The binder covered a patch of a YhbY family RNA-binding protein from Lactobacillaceae where two loops run beside two helices, mixing hydrophobic side chains with glutamates. It was a nanobody, numbered here sequentially along the chain, as is the target, rather than by an antibody scheme.

Target sequence: MNFKTKQRKFLMSKAQTMKPIMQIGKMGLTETALEQLVQLIDKRELIKISLLQNTEVTGDEITEILRDFDPAIKVVQVIGSKVILYKKAPKESNRKISVELDSLR

Starting nanobody: QVQLVESGGGLVQPGGSLRLSCAASGFYIILSSMYWVRQAPGKGPEWLSHMKRYSGTTKYTDSVKGRFTISRDNAKNTLYLQMNSLKPDDTAVYYCVALRYDEEPELYWGQGTQVTVSS

Modelled complex:
């Protein structure tokens, strides 16, 4: 994780009120789920995913897979059944949270 | 589509070593549980080794524990079986097997590669 303390607090505060946009259930992290995750985070920059109690994948495992798959994806927090992820949007028109985050130096 | 292609089999003397490779395409091996299975003529399949989905935690049957090592290279999407201290009883066709979780859990088998251990 490469966030400054202010940046991390900002992202965690922003994520606190977010609803999970994606749930990982019985099938775990599949190719389909991974593709959906990438599409979502590329547009929204900050997402929360929920690990349902019937899943065999852990937040730490998701973190490792995502880091290998797309190094631009950063893990903000793994807490309980939630994983909070950040990626600066590749398309400038989608950069909203990243603009505010980058101002917090 | 989904494909598993084994290679590296052959004829080897007792005590020798071989490294089997399994090139996977159409899916990511890190998202699947991966296995090596062997079958000798007239015998049932023997599930030798398992590499767990995600973590890559490994398990082995007693008959190969300490002699065989399963590993993977996620960047090359390739599974390996290093086989050391080979015995005539290791003679079999060796298969790479993937348990994929897409819509449902489903097993995919490679074509197999022959390993023959003989003087």
């Amino acid at each position: 994780m490469n966030f400054k303390t202010k940046q991390r607090k900002f992202l965690m505060s922003k994520a606190q009120t977010m609803k999970p946009i994606m749930q990982i259930g019985k099938m775990g992290l599949t190719e389909t789920a991974l593709e959906q995750l990438v599409q979502l985070i590329d547009k929204r920059e900050l997402i929360k995913i929920s690990l349902l109690q019937n899943t065999e994948v852990t937040g730490d495992e998701i973190t490792e897979i995502l880091r290998d798959f797309d190094p631009a994806i950063k893990v903000v927090q793994v807490i309980g059944s939630k994983v909070i992820l950040y990626k600066k949007a590749p398309k400038e028109s989608n950069r909203k949270i990243s603009v505010e985050l980058d101002s917090l130096r | 589509q989904v494909q598993l292609v084994e290679s590296g089999g052959g004829l080897v003397q007792p005590g020798g070593s071989l490294r089997l490779s399994c090139a996977a395409s159409g899916f990511y091996i890190i998202l699947s549980s991966m296995y090596w299975v062997r079958q000798a003529p007239g015998k049932g399949p023997e599930w030798l080794s398992h590499m767990k989905r995600y973590s890559g935690t490994t398990k082995y049957t007693d008959s190969v524990k300490g002699r065989f090592t399963i590993s993977r290279d996620n960047a090359k999407n390739t599974l390996y079986l290093q086989m050391n201290s080979l015995k005539p009883d290791d003679t079999a066709v060796y298969y790479c097997v993937a348990l994929r979780y897409d819509e449902e859990p489903e097993l995919y088998w490679g074509q197999g590669t022959q390993v023959t251990v003989s003087s």

Every structure and binding outcome here was computed, not measured. Mutations always refer to the binder, and each mutant was compared with its parent, the best design up to then.

## Mutant 1: Y28R + R53A + E103R

In CDR1, Y28 lay against target E31 and F69, its backbone hydrogen-bonded to E31. R53 in CDR2 bonded to the backbone of target M27 and L29, and E103 in CDR3 grazed M27. The mutant complex was predicted to be far looser than the parent's. No reliable pose emerged, and any of the mutations could have been responsible.

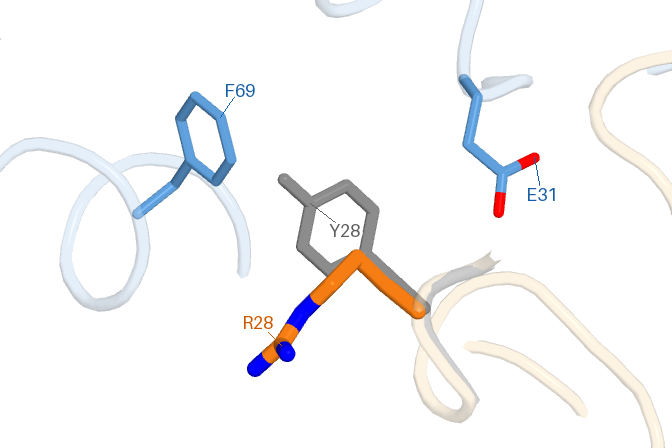
Y28R laid onto the parent's pose near target E31 and F69, with the old side chain gray, the new one orange and the target blue. Throughout, dashed lines are the polar contacts of just the one model drawn; the description keeps to bonds found in a majority of the models.

## Mutant 2: I30V

I30 in CDR1 rested on the target's helical I65. The predicted effect of I30V was stronger binding, and this became the parent. Valine, one carbon smaller, only brushed I65, so added contact cannot explain the gain; perhaps the loop settled more easily.

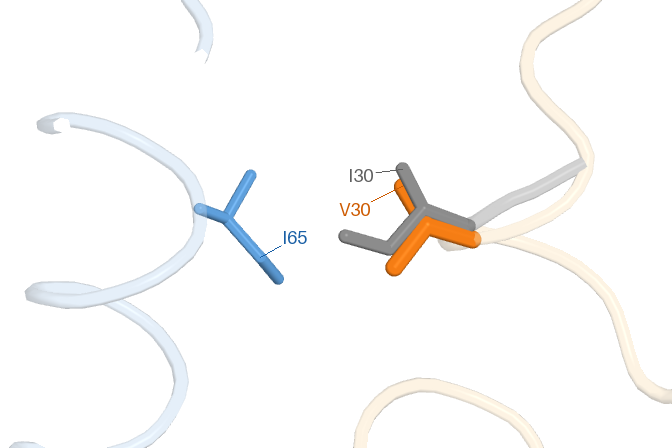
I30V beside target I65.

## Mutant 3: S33D + S55T + E103D

S33 in CDR1 had no stable partner, while S55 in CDR2 and E103 skimmed target E61 and M27, respectively. With these mutations, predicted binding was poorer. The new residues were equally peripheral, but binder R100 lost its salt bridge to target E31. That may have outweighed closer packing of binder V30 on target I65.

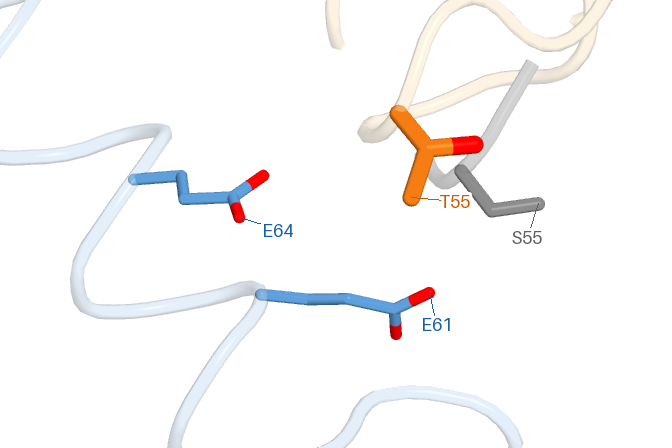
S55T near target E61 and E64.

## Mutant 4: R53V

R53 hydrogen-bonded to the target's loop backbone at M27 and L29. R53V was predicted to disfavor complex formation severely, and the binder could not be placed with confidence. Valine has neither arginine's reach nor its hydrogen-bond donors, which probably mattered against exposed backbone.

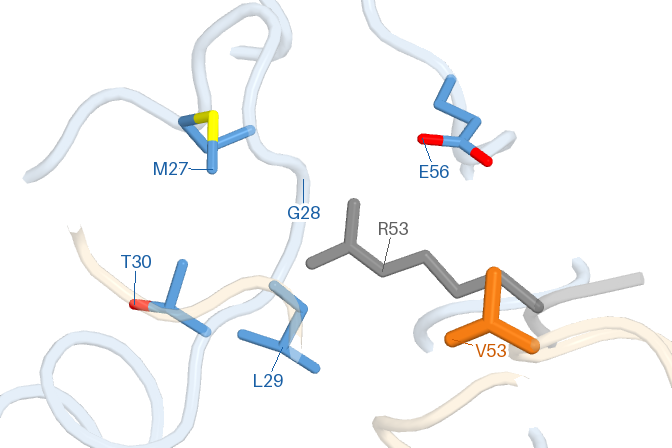
R53V with target M27, G28, L29, T30 and E56.

## Mutant 5: E103N

E103 made only glancing contact with target M27. Think of E103N as neutral for predicted binding; the parent stayed. Asparagine was just as marginal, suggesting that the negative charge had contributed little.

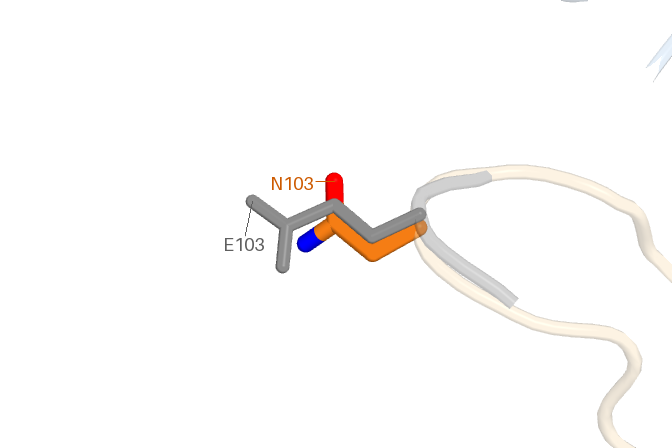
E103N, with no target residue near enough to draw.

## Mutant 6: R53I + D102Y

R53 held the target's M27 and L29 backbone, and D102 in CDR3 hydrogen-bonded to target T32. The modelled complex was much looser than the parent's, with no dependable pose. Isoleucine presumably shared valine's shortcomings, leaving the tyrosine's effect unknown.

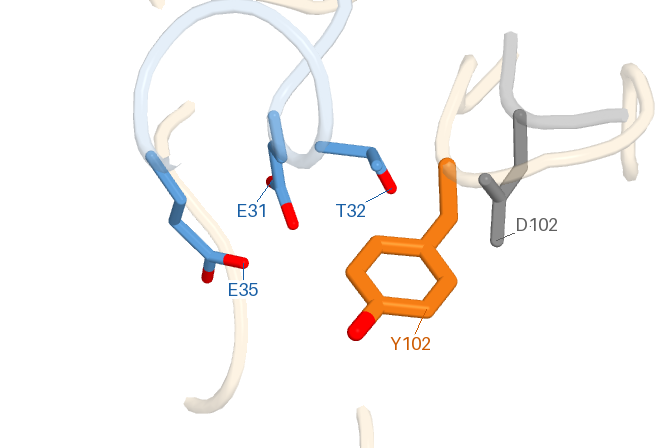
D102Y near target E31, T32 and E35.

## Mutant 7: R53A + Y101T + E103R

Alongside R53's backbone bonds, Y101 in CDR3 lightly touched target M27, T30 and E31, and E103 grazed M27. The computed effect was much weaker binding. The pose was unresolved, and losing the arginine could have been enough.

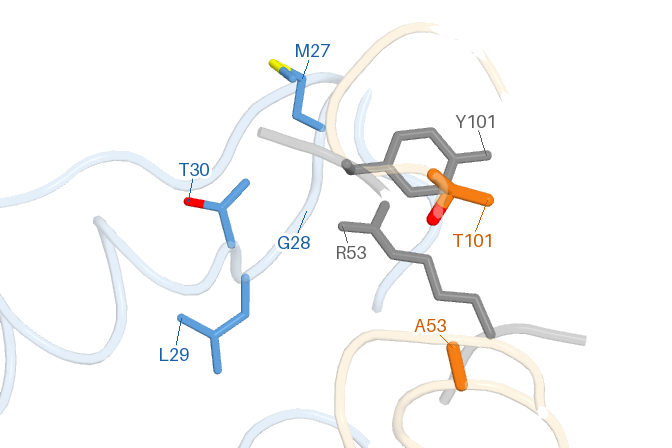
R53A and Y101T with target M27, G28, L29 and T30.

## Mutant 8: Y28M + R53V + S55H

Y28 covered target E31 and F69, R53 bonded to the loop backbone, and S55 skimmed target E61. With these mutations, binding was expected to be far poorer. No credible pose formed, but R53V had done that alone, so the other two could not be judged.

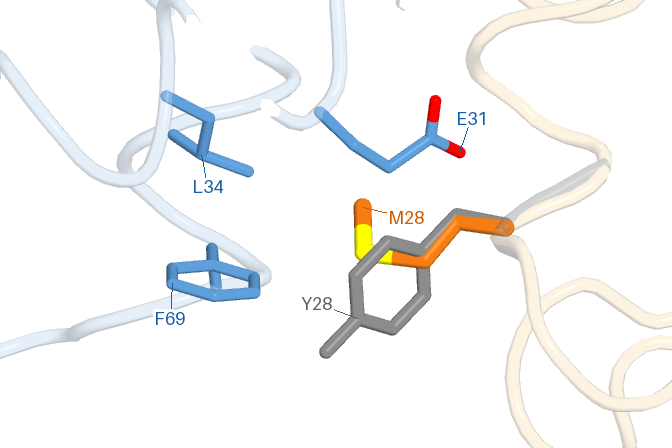
Y28M laid onto the parent's pose near target E31, L34 and F69.

## Mutant 9: R53H

Here R53, the partner of the target's M27 and L29 backbone, became another polar residue. As modelled, R53H strongly disfavored complex formation, leaving the pose uncertain. Histidine can donate hydrogen bonds but is shorter and mostly uncharged, so polarity alone was apparently insufficient.

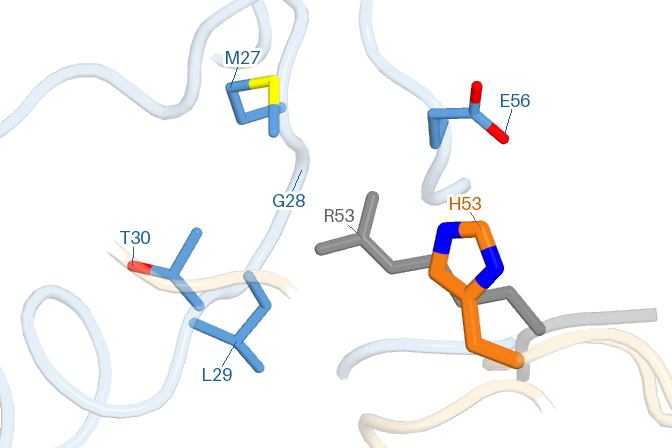
R53H with target M27, G28, L29, T30 and E56.

## Mutant 10: K52R + D102E

K52 in CDR2 had no lasting target contact, and D102 bonded to target T32. The pair was neutral for predicted binding, and the parent stayed. R52 just reached target E56. The longer E102 kept the T32 bond, leaned on target E31 and bonded to the backbone of both, yet these additions brought no evident benefit.

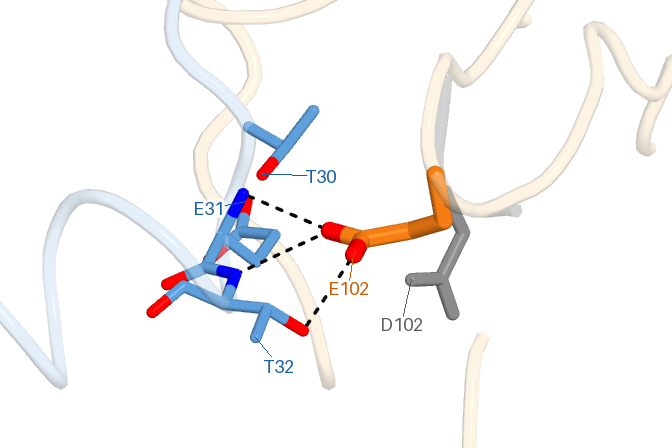
D102E with target T30, E31 and T32.

## Mutant 11: S33D + K52R + D102E

S33 and K52 lacked stable partners in the parent, while D102 bonded to target T32. This complex was predicted to be tighter, and the mutant became the parent. R52 now formed a salt bridge with target E61 and bonded to the E56 backbone. E102 kept the bonds seen in mutant 10, and V30 packed on target I65.

Only S33D separated this from mutant 10, so it helped in this background, although D33 sat near the like-charged target E56, as E102 did near E31. The aspartate may have oriented R52 toward the target.

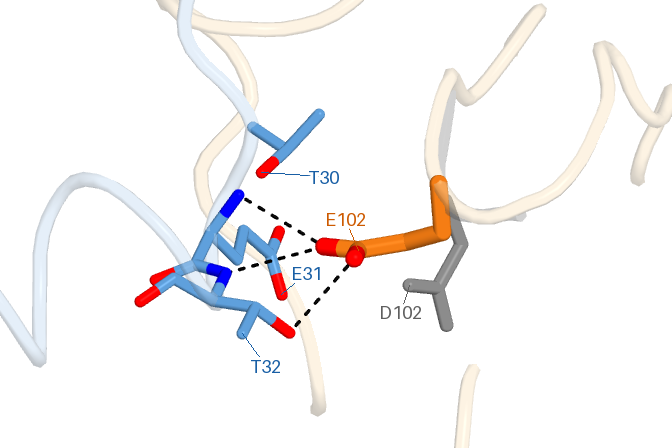
D102E beside target T30, E31 and T32.

## Mutant 12: Y28R + V30M + R52K

Y28 lay across target E31, L34 and F69, V30 met I65, and R52 engaged E61 and the E56 backbone. The predicted effect was far weaker binding. R28 gained a salt bridge to target E31 but lost L34, M30 reached target D68 as well as I65, and K52 kept only the E61 bridge. Binder L31 also lost its packing on target L29, and E102 its bond to the T32 backbone. The new contacts apparently could not repay these losses.

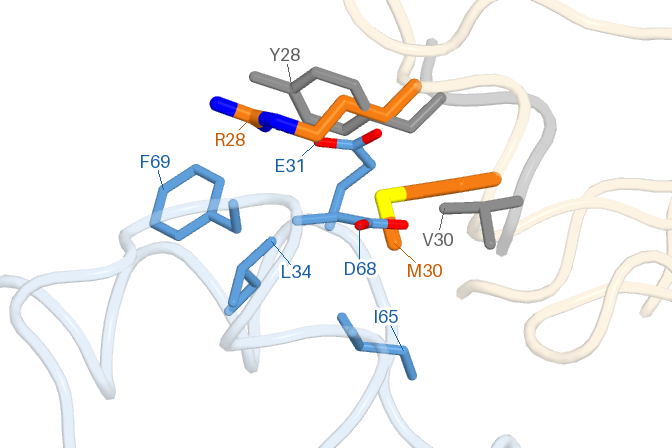
Y28R and V30M with target E31, L34, I65, D68 and F69.

## Mutant 13: F27L + L31I + E103K

In CDR1, F27 brushed target E31 and L31 nestled against target L29, E31 and I65; E103 grazed M27. With these mutations, predicted binding was better, and all three were carried forward. I31 traded target I65 for T30, L27 and K103 stayed peripheral, and Y28 gained a hydrogen bond to target E35. A small CDR1 rearrangement may have helped, though no mutation was isolated.

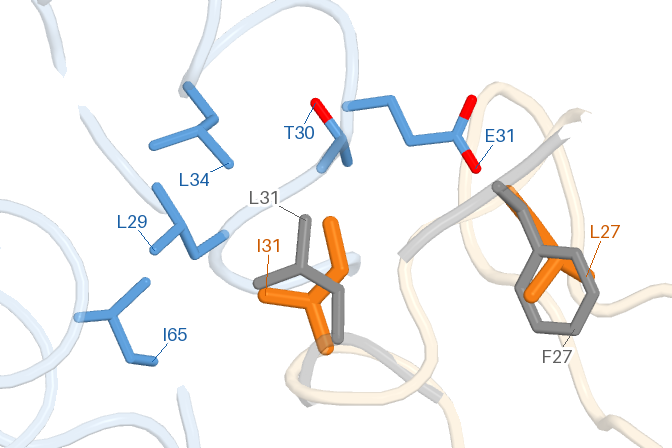
L31I and F27L with target L29, T30, E31, L34 and I65.

## Mutant 14: I31V + R53D + R100H

I31 sat against target L29, T30 and E31, R53 bonded to the M27 backbone, and R100 in CDR3 paired with target E31. This combination was predicted to disfavor complex formation heavily, and gave no trustworthy pose. Removing two arginines and adding an aspartate plausibly suited this acidic surface badly.

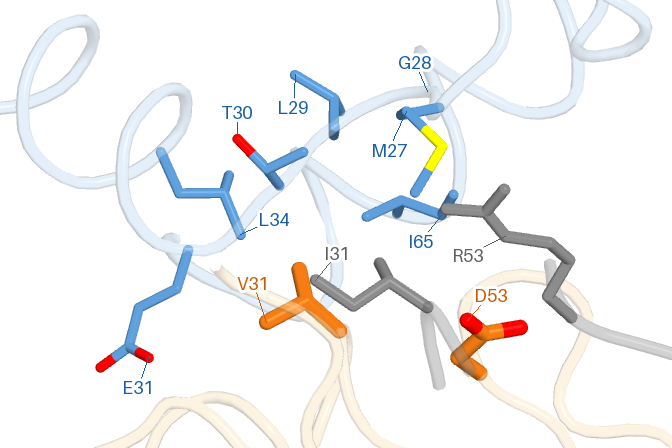
I31V and R53D with target M27, G28, L29, T30, E31, L34 and I65.

## Mutant 15: I31L + K103N

I31 contacted target L29, T30 and E31, while K103 skimmed M27. Think of this pair as neutral for predicted binding; neither mutation was kept. Leucine exchanged target T30 for L34 and I65, and N103 remained marginal. The site seemed to accept either hydrophobic isomer.

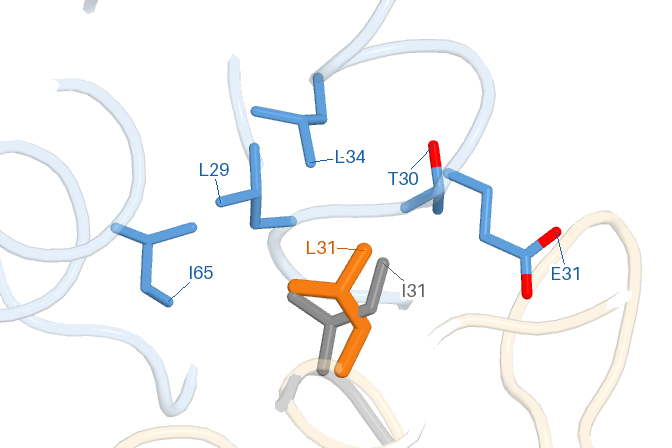
I31L with target L29, T30, E31, L34 and I65.

## Mutant 16: L99R + K103N

L99 in CDR3 had no steady partner, and K103 only grazed target M27. The modelled complex was tighter, making this the new parent. R99 stayed off the target, but N103 now bonded to the backbone of target K26 and N54. R52 gained a salt bridge to target E56, which also lay near D33. R53 gave up its M27 bond to lie against E56, and E102 left target E31.

N103 had not made these bonds in earlier mutants, so R99 may have reshaped CDR3 and brought it within reach. L99R was never tested alone.

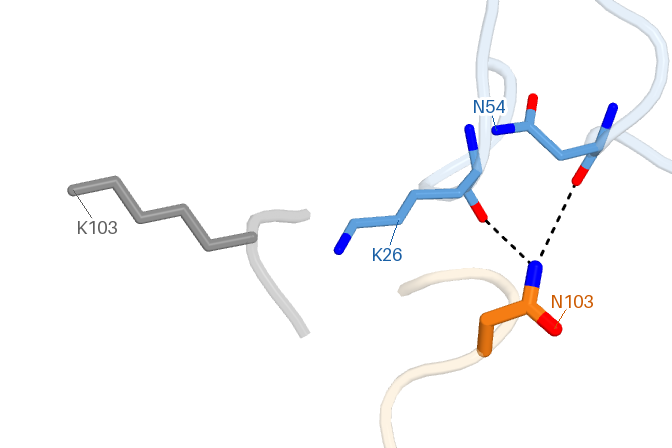
K103N near target K26 and N54, with the old binder laid onto the new pose.

## Mutant 17: Y28N + Y54N + S55L

Y28 spanned target E31, L34, E35 and F69. Y54 in CDR2 bonded to the target's L29 backbone and packed among L29, E56, V57, E61 and I65, while S55 skimmed E61. The expected effect was much weaker binding, with no convincing pose. Asparagine keeps polarity but lacks tyrosine's broad ring, so lost packing is a reasonable suspect.

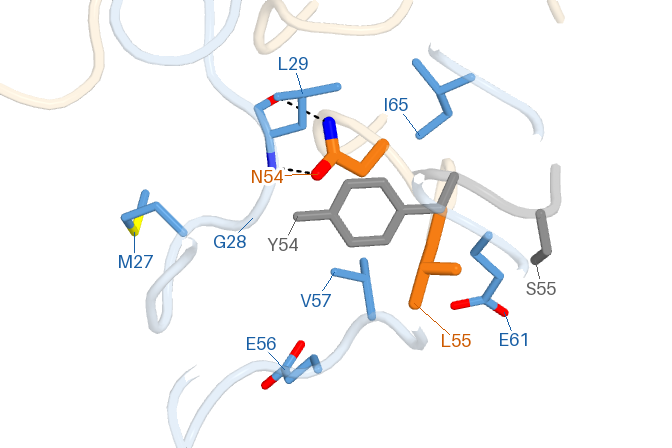
Y54N and S55L with target M27, G28, L29, E56, V57, E61 and I65.

## Mutant 18: V30I + S55T + R100G

V30 rested on target I65, S55 brushed E61, and R100 packed and paired with target E31. With these mutations, binding was expected to be far poorer, and the pose was indeterminate. Glycine removes the salt bridge and could loosen CDR3, though V30I also reversed an earlier gain.

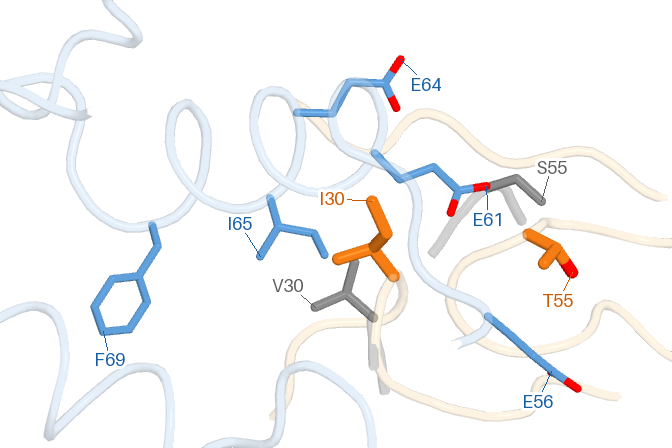
V30I and S55T with target E56, E61, E64, I65 and F69.

## Mutant 19: L27F + S55T + N103E

L27 and S55 lightly touched target E31 and E61, respectively, and N103 bonded to the target's K26 and N54 backbone. As modelled, the set greatly disfavored complex formation, with no secure pose. Glutamate cannot donate hydrogen bonds as asparagine does, which may have mattered now that position 103 was engaged. The other mutations could also have contributed.

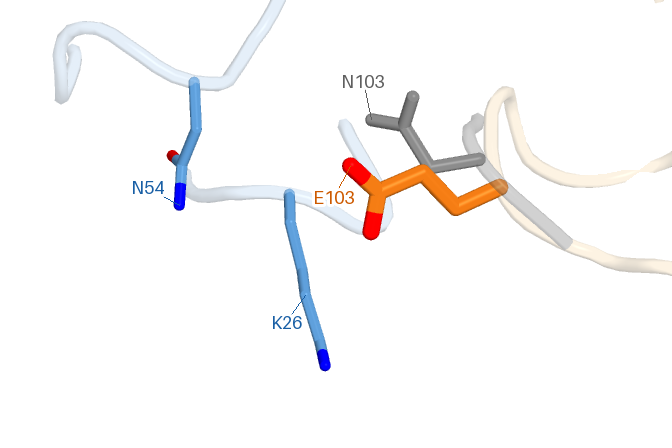
N103E laid onto the parent's pose near target K26 and N54.

## What the target wants

Mutant 16 was the best design, with a confidently modelled interface and far better predicted binding than the start. It carried F27L + I30V + L31I + S33D + K52R + L99R + D102E + E103N.

Final nanobody: QVQLVESGGGLVQPGGSLRLSCAASGLYIVISDMYWVRQAPGKGPEWLSHMRRYSGTTKYTDSVKGRFTISRDNAKNTLYLQMNSLKPDDTAVYYCVARRYENEPELYWGQGTQVTVSS

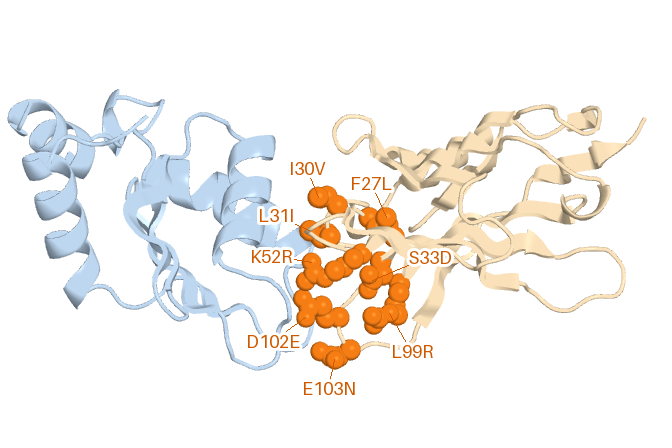
The final complex, target pale blue and binder pale orange, with side chains changed from the start as orange spheres.

The predictions favored tyrosines at binder positions 28 and 54, covering the target's hydrophobic side chains while hydrogen-bonding to its E35 and L29 backbone, respectively. Beside them, they favored valine at 30 and isoleucine or leucine at 31.

Arginines suited the acidic surroundings, with binder R52 pairing with target E56 and E61, and R100 with target E31. The clearest preference was for R53, although its final contact was packing on target E56 rather than its original backbone bonds. In CDR3, Y101 covered target M27 and T30, while E102 and N103 hydrogen-bonded to the target's loops, E102 having shifted to M27, T55 and E56. Binder D33 and R99 appeared to help indirectly, and only in combination.

The predictions argued most firmly against replacing R53. Mutants that replaced Y28, Y54, S55 or R100 also fared worse, but always carried other mutations. Extra contacts alone were a poor guide, since mutant 10 added hydrogen bonds without any predicted gain.